User: The target is an acetyl esterase from Pseudomonadota.

Target sequence: MALDPLVKEFLDQQPPLSPPWEQSEAEARAGFREMVKANGPKDVPIGKVETLTIAGPGGPLALRLYTPVAAGSEALPALVFFHGGAFRVGDFESHETLCREFAGEAGCRVIAVDYRLAPEHPFPAAYDDAYAALGYIEANAAALGIDPNRIAVGGDSAGGALAAAICQRAKAEAGATIVYQLLLFPVTQLGGGFPSMQKYAEGFQLERVPLEYCYKLYASESQWRDPKLSPLLASDLSGLPPAYVMLAEYDVLHDEGLAYGEKLRAAGVTVTIAEHPGMIHDFILFGARFPQARASLVEAAKALKGVFDTI

Starting minibinder: IPIGQPTEPQIMALADEAEGFIVEYKTGGRDEYVEWYVKRDLREIRNILKVVDAPRAAARYRALLREFA

Modelled complex:
Amino acid sequence: MALDPLVKEFLDQQPPLSPPWEQSEAEARAGFREMVKANGPKDVPIGKVETLTIAGPGGPLALRLYTPVAAGSEALPALVFFHGGAFRVGDFESHETLCREFAGEAGCRVIAVDYRLAPEHPFPAAYDDAYAALGYIEANAAALGIDPNRIAVGGDSAGGALAAAICQRAKAEAGATIVYQLLLFPVTQLGGGFPSMQKYAEGFQLERVPLEYCYKLYASESQWRDPKLSPLLASDLSGLPPAYVMLAEYDVLHDEGLAYGEKLRAAGVTVTIAEHPGMIHDFILFGARFPQARASLVEAAKALKGVFDTI
Amino acid sequence: IPIGQPTEPQIMALADEAEGFIVEYKTGGRDEYVEWYVKRDLREIRNILKVVDAPRAAARYRALLREFA
């Protein structure tokens, strides 16, 4: 399908990309945060936002808890959320409005995890932080106002890789009960050579060479086939939680995300694969620019709410 | 190039930058990071030329495409 006209307008108005190898980590992180905030929706309602610190595997680990406006005193279902940013960028602020939107639209508490980033903390730091956060949240669910029987995990891009990998680890270790995986434009195989990586390599915001540079900061290429990095490469996906896999057409990650959704289905997992023709990677972050961003987020949140309401 | 309508000298300066990267790419072992800069600059010039009437810059752009090929 042709590129969405509003997406085309947005891309045509962007300043030339500053490549990640020219930026300090501070510059890259601030630039990403500012870009998402400038193009995201404003004034998204929320009931309460709290920040807490837990003991993580590498030291203090911050969590941010989003409580929807209509929350009473009852325990709510929860979405444990891992932000995108190619394992190098992203923070609470870059994904603030997305977390608020899911909390409101799914009627759940959202817990964003401020996991350690590359290059200061290469693999497995982010993976270990994501798993430790999930374990803490389940173990302390009552104190957090969370129903421990209705915990989902989710994330966008690199955060989708973490969500997928954490589902696999929880199954393998008989760890926390996870009822749903919300995989938004997920990374599923580093260096997988899928056709979409070449077809959309330049000009659609997420670009191959910059992305692979960030992958090399996160892990050596010899590690890229590890299922903890590349969840698509796990040998057995049976018994994993039901999944929502959101995909954009004009995305280097499209084909690997589709392949993961299909592999989950082949293993007997219930999977919704939501294709978005004419859209780009992570477009749901840009609700101030694209009406489709809001519509697609609401659709995913309804699926999540539906799961929570049936348990 | 800044937001607003670039002047033809500004477009030509960007073309000079692109040509420098093309030369570096072709003489320096076809490094993929250098290639990335070539493609970025050529795409920016192309997008400017969609909205700015600059015949000399347009001719220069087509020559750069041939040189890069």
């Amino acid at each position: 399908m042709a590129l969405d006209p509003l997406v085309k307008e947005f891309l045509d108005q962007q300043p030339p990309l500053s490549p990640p190898w020219e930026q300090s980590e501070a510059e890259a992180r601030a630039g990403f945060r500012e870009m998402v905030k400038a193009n995201g929706p404003k004034d998204v309602p929320i009931g309460k936002v709290e920040t807490l610190t837990i003991a993580g595997p590498g030291g203090p680990l911050a969590l941010r808890l989003y409580t929807p406006v209509a929350a009473g005193s009852e325990a709510l279902p929860a979405l444990v959320f891992f932000h995108g940013g190619a394992f190098r960028v992203g923070d609470f602020e870059s994904h603030e409005t997305l977390c608020r939107e899911f909390a409101g639209e799914a009627g759940c508490r959202v817990i964003a995890v401020d996991y350690r980033l590359a290059p200061e903390h290469p693999f497995p730091a982010a993976y270990d932080d994501a798993y430790a956060a999930l374990g803490y949240i389940e173990a302390n669910a009552a104190a957090l106002g969370i129903d421990p029987n209705r915990i989902a995990v989710g994330g966008d891009s690199a955060g989708g890789a973490l969500a997928a990998a954490i589902c696999q680890r929880a199954k393998a270790e008989a760890g926390a009960t996870i009822v749903y995986q919300l995989l938004l434009f997920p990374v599923t195989q580093l260096g997988g050579g899928f056709p979409s990586m070449q077809k959309y390599a330049e000009g659609f915001q997420l670009e191959r060479v910059p992305l692979e540079y960030c992958y090399k900061l996160y892990a050596s290429e010899s590690q890229w086939r590890d299922p903890k990095l590349s969840p698509l490469l796990a040998s057995d996906l049976s018994g994993l939680p039901p999944a929502y896999v959101m995909l954009a057409e004009y995305d280097v990650l499209h084909d690997e995300g589709l392949a993961y959704g299909e592999k989950l289905r082949a293993a007997g997992v219930t999977v919704t694969i939501a294709e978005h023709p004419g859209m780009i990677h992570d477009f749901i972050l840009f609700g101030a620019r694209f009406p489709q961003a809001r519509a697609s987020l609401v659709e995913a949140a309804k699926a999540l709410k539906g799961v929570f309401d049936t348990i | 190039i800044p937001i607003g309508q670039p002047t033809e000298p500004q477009i030509m300066a960007l073309a000079d930058e692109a040509e420098g990267f093309i030369v570096e790419y072709k003489t320096g072992g076809r490094d993929e990071y250098v290639e990335w800069y070539v493609k970025r600059d050529l795409r920016e010039i192309r997008n400017i030329l969609k909205v700015v009437d600059a015949p000399r810059a347009a001719a220069r752009y087509r020559a750069l495409l041939r040189e890069f090929a």

All structures and binding outcomes here are predictions, with no experiment behind them.

What happens if the binder gets a Glu32Arg swap in its second helix?

Model: It is expected to hurt. Glu32 forms a salt bridge with the target's Arg208 while sitting near the like-charged Glu212. Arginine pairs with Glu212 instead, but faces the target's positive Arg208 and Lys216, probably a poor trade. Binder Glu44 also loses contact with target Pro16. The parent sequence keeps Glu32.

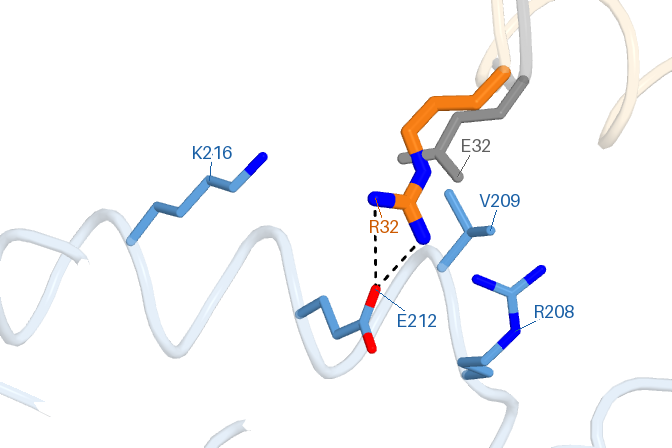
Glu32Arg near target Arg208, Val209, Glu212 and Lys216, with the old side chain gray, the new one orange and target residues blue. Here and below, any dashes link polar atoms that lie close in one sampled model; some don't hold up in repeat predictions, and the text doesn't count them.

User: What about Tyr33Asp, next door?

Model: This mutant is far less likely to bind, by the model. Tyr33 rests against the target's Trp21, Val209 and Tyr213, and with aspartate the binder has no reliable placement. A short, charged side chain presumably cannot cover that hydrophobic patch, so tyrosine stays.

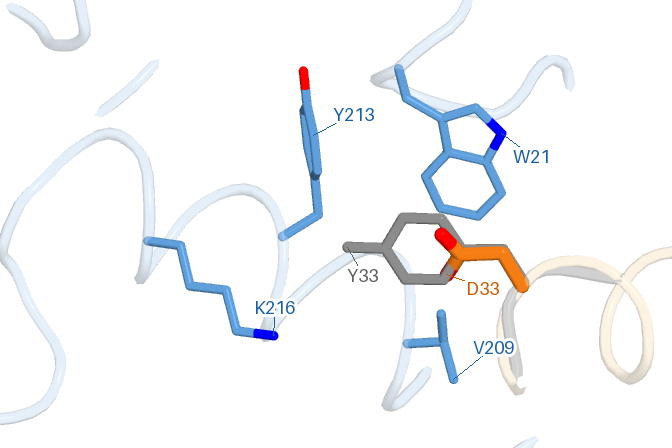
Tyr33Asp overlaid on the parent's pose, with target Trp21, Val209, Tyr213 and Lys216.

User: And Glu44Ala, further along that helix?

Model: The predicted binding is about the same. Alanine touches the target's Pro16 just as glutamate does, and binder Arg40 now reaches that proline too. The acid seems dispensable, but the swap offers no advantage and is not kept.

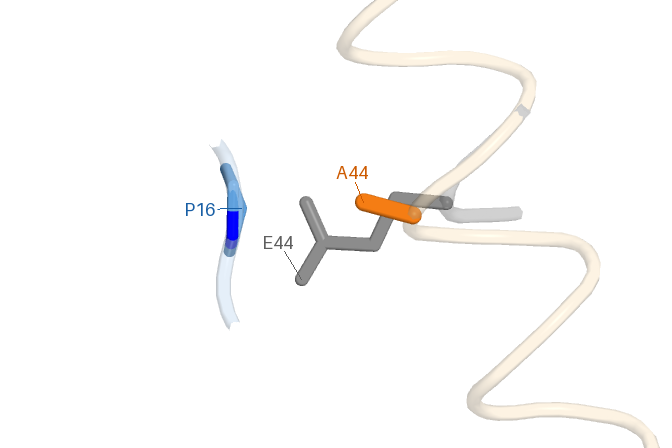
Glu44Ala beside target Pro16.

User: How does Arg43Lys fare?

Model: The model makes binding less likely. Arg43 lies against Gly203 and forms a salt bridge with Glu207, both in loop regions of the target. Lysine keeps the charge, yet loses the bridge and only grazes Gly203. Binder Arg40 also loses its hydrogen bond to the backbone of target Leu17. Arginine's longer reach may matter, and it remains.

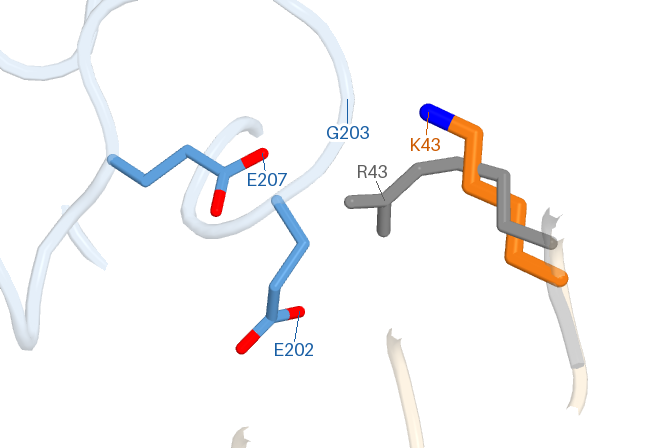
Arg43Lys with target Glu202, Gly203 and Glu207.

User: What does Arg43His do in the same spot?

Model: This swap is also expected to hurt. Histidine, shorter and mostly neutral, makes no salt bridge with the target's Glu207 and hardly meets Gly203. Both replacements suggest a need for arginine's long, positive side chain, so the parent sequence is unchanged.

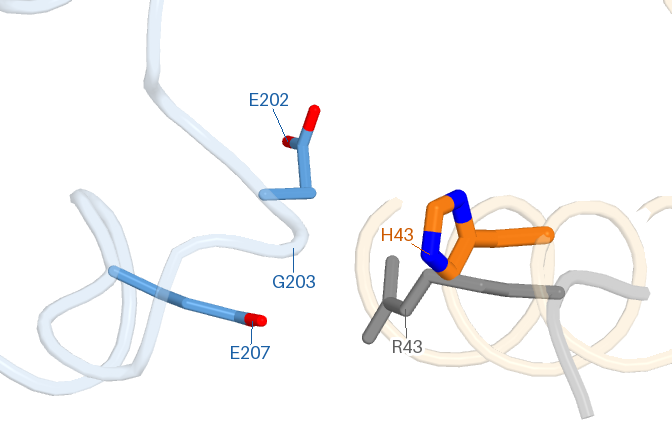
Arg43His with target Glu202, Gly203 and Glu207.

User: Back at binder position 44, what about Glu44Met?

Model: It is expected to make little difference. Methionine retains the contact with the target's Pro16 and adds no other. A flexible nonpolar chain apparently offers no more than glutamate, which stays.

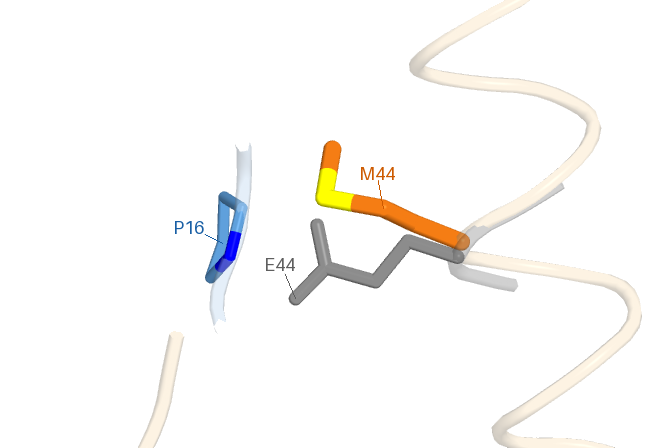
Glu44Met beside target Pro16.

User: What comes of Arg40Asp, a helical turn earlier?

Model: Binding becomes much less likely, by the model. Arg40 donates a hydrogen bond to the backbone of Leu17 in a target loop, and the mutant has no dependable docked arrangement. Aspartate is short and cannot donate that bond when charged, which may explain the result. Arg40 is retained.

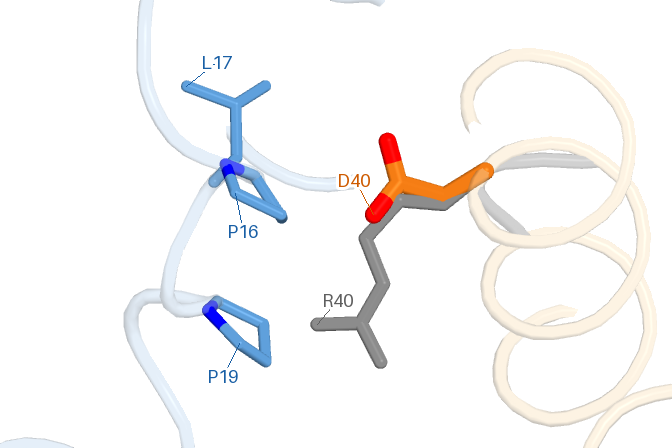
Arg40Asp overlaid on the parent's pose, with target Pro16, Leu17 and Pro19.

User: How about Tyr33Asn?

Model: Expect it to hurt badly. The model cannot settle on how this mutant sits on the target. Asparagine is neutral, so aspartate's charge is unlikely to be the whole problem here. Both lack the broad ring that covers the target's Trp21, Val209 and Tyr213, and the parent sequence keeps it.

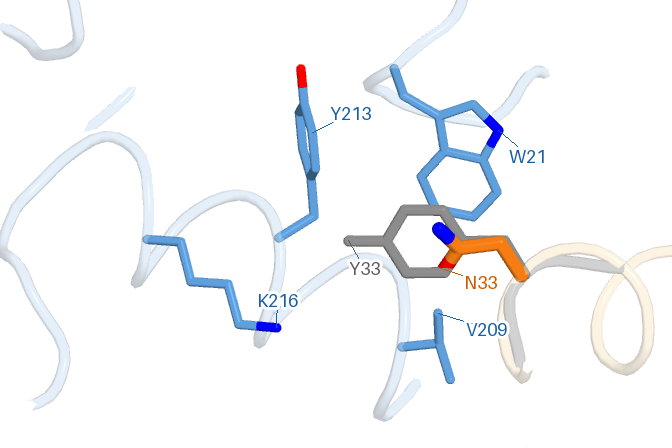
Tyr33Asn overlaid on the parent's pose, with target Trp21, Val209, Tyr213 and Lys216.

User: And Tyr37Lys, on the same helix?

Model: By the model, this mutant is far less likely to bind. Tyr37 presses against the target's Pro19 and Trp21 and hydrogen-bonds to Trp21 and Glu22. With lysine, the binder's position becomes uncertain. Although lysine could in principle pair with Glu22, it probably cannot replace a flat ring with a polar tip. Tyr37 stays.

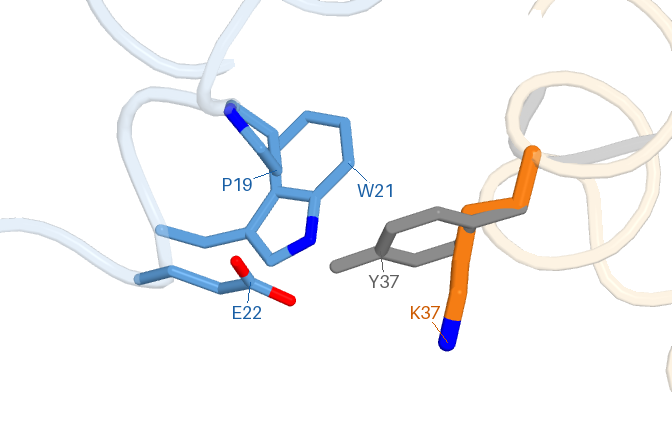
Tyr37Lys overlaid on the parent's pose, with target Pro19, Trp21 and Glu22.

User: What is the outcome for Glu44Tyr?

Model: This swap is expected to help. Tyrosine keeps the contact with target Pro16, while binder Arg40 gains contact with Pro16 and binder Asn47 with target Asp12. Aromatic rings stack well against proline, which could explain why tyrosine achieves what alanine and methionine do not. The Arg40 contact alone is an unlikely cause, since the alanine mutant has it too. This mutant becomes the parent sequence.

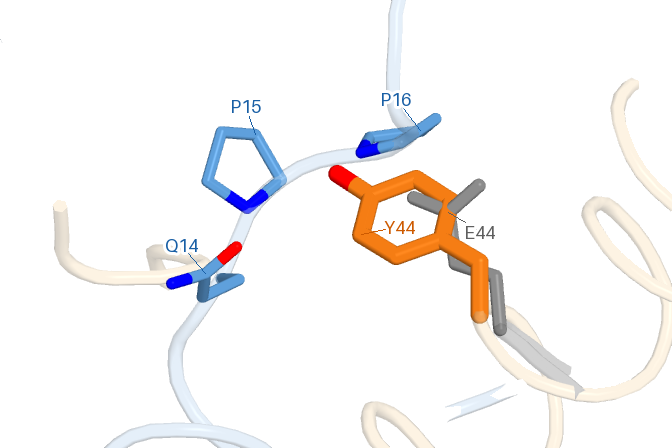
Glu44Tyr with target Gln14, Pro15 and Pro16.

User: From that parent, what does Tyr44Arg do?

Model: It leaves the binder less likely to bind, by the model. Arginine only brushes the target's Pro16. Binder Arg40 loses its contact with Pro16, Asn47 its contact with target Asp12, and Lys50 its salt bridge to Asp12. The ring seems to seat this stretch of helix in a way that length alone cannot, so Tyr44 is kept.

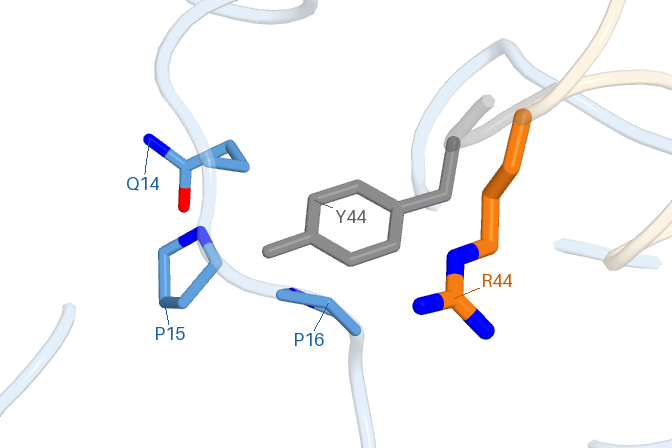
Tyr44Arg with target Gln14, Pro15 and Pro16.

User: What about Pro6Ile, in the loop near the binder's N-terminus?

Model: The change is expected to help. Neither proline nor isoleucine makes lasting contact with the target, so the contacts do not explain the gain. Removing proline's backbone constraint might let the loop settle differently, but that is a guess. Ile6 joins Tyr44 in the parent sequence.

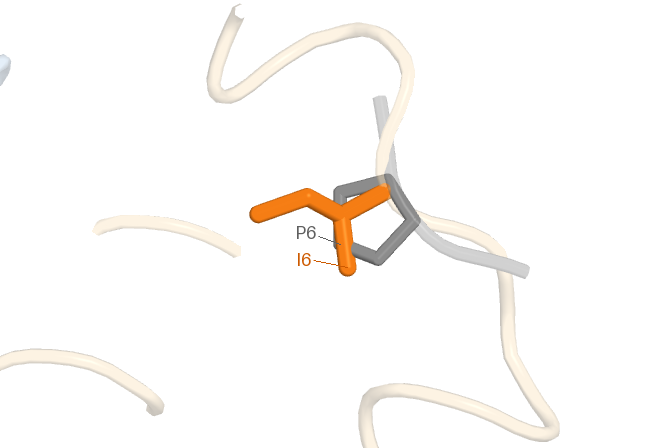
Pro6Ile, with no target residue close enough to draw.

User: And Phe21Tyr, in the binder's first helix?

Model: The mutant is about as likely to bind as its parent, by the model. Neither ring consistently meets the target, so the added hydroxyl has no evident partner there. The binder keeps Phe21.

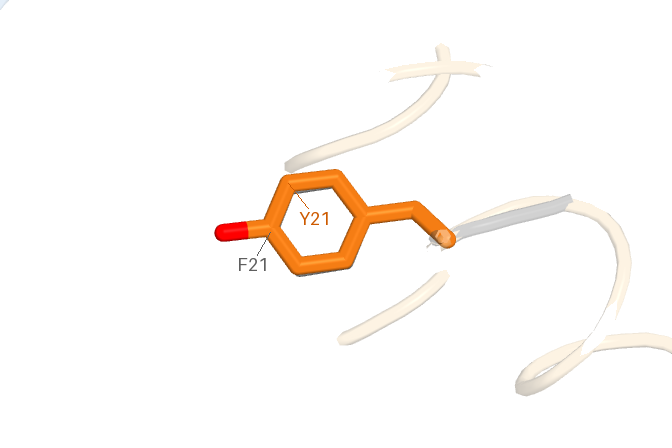
Phe21Tyr, with no target residue near enough to show.

User: How does Arg46Tyr, in the second helix, turn out?

Model: It is expected to hurt a great deal. Neither side chain holds a steady contact with the target, though binder Tyr33 loses its contact with target Tyr213. That distant loss could reflect a shift in the binder's shape or seating, but the contacts leave the size of the drop unexplained. Arg46 remains.

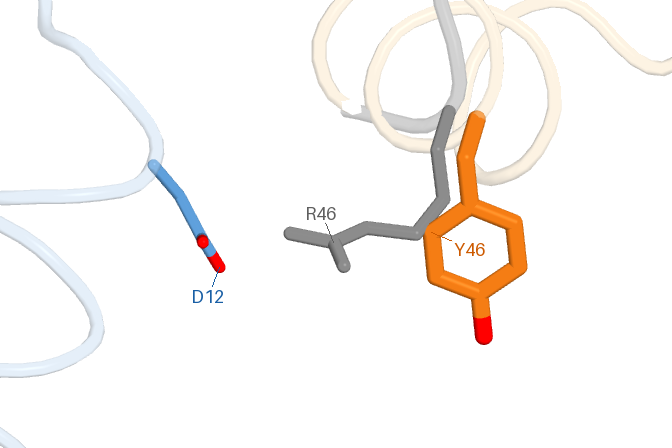
Arg46Tyr with target Asp12.

User: What about Ala13Glu, in the first helix?

Model: No real change in binding is expected. Alanine and glutamate both lack a stable target contact, so the new charge probably has little to act on. The swap is not carried forward.

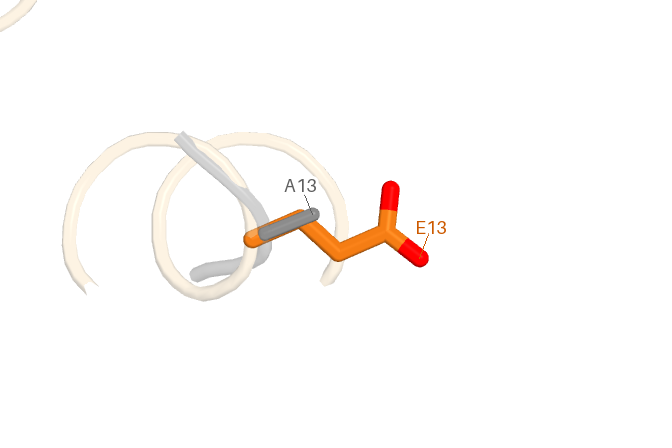
Ala13Glu, with no target residue within drawing range.

User: Which design comes out best overall?

Model: The one carrying Glu44Tyr and Pro6Ile. By the model, it is far more likely to bind than the starting design, and its interface is predicted with confidence.

Final sequence: IPIGQITEPQIMALADEAEGFIVEYKTGGRDEYVEWYVKRDLRYIRNILKVVDAPRAAARYRALLREFA

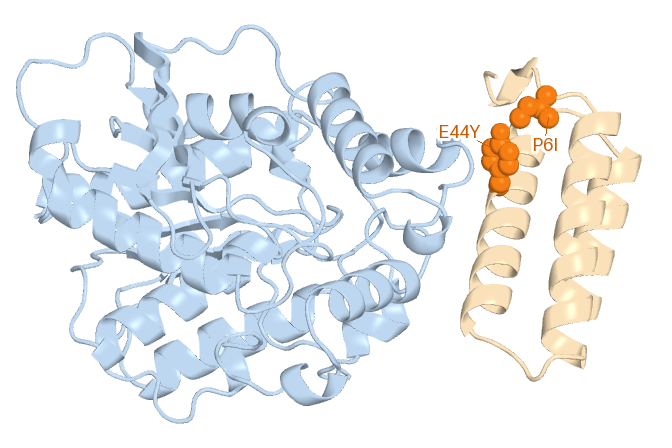
The final complex, with the target pale blue, the binder pale orange and the side chains that differ from the start as orange spheres.

User: So what does this target want from a binder?

Model: The predictions favor a helix bearing aromatic side chains alongside well-placed charges. Binder Tyr33 covers the target's Trp21, Val209 and Tyr213, while Tyr37 combines ring contact and hydrogen bonds around Pro19, Trp21 and Glu22. Between them, Trp36, which no swap tests, meets the target's Leu17, Pro19, Trp21, Val209 and Pro210 and hydrogen-bonds to Glu207. At binder position 44, tyrosine is the best residue tried, and in the final design it lies against target Pro15 and Pro16.

Among the charges, the model prefers binder Arg40 reaching the target's Leu17 backbone, Arg43 pairing with Glu207, and Glu32 facing Arg208. Binder Lys39 and Lys50, both untested, add salt bridges to target Glu202 and Asp12. Isoleucine is favored over proline at binder position 6, for unclear reasons.

The predictions argue against small polar residues at binder position 33, lysine at 37, charge reversals at 32 or 40, shorter substitutes for Arg43, and arginine at 44. They also disfavor tyrosine at 46, a reminder that a position with no steady target contact is not always free to change.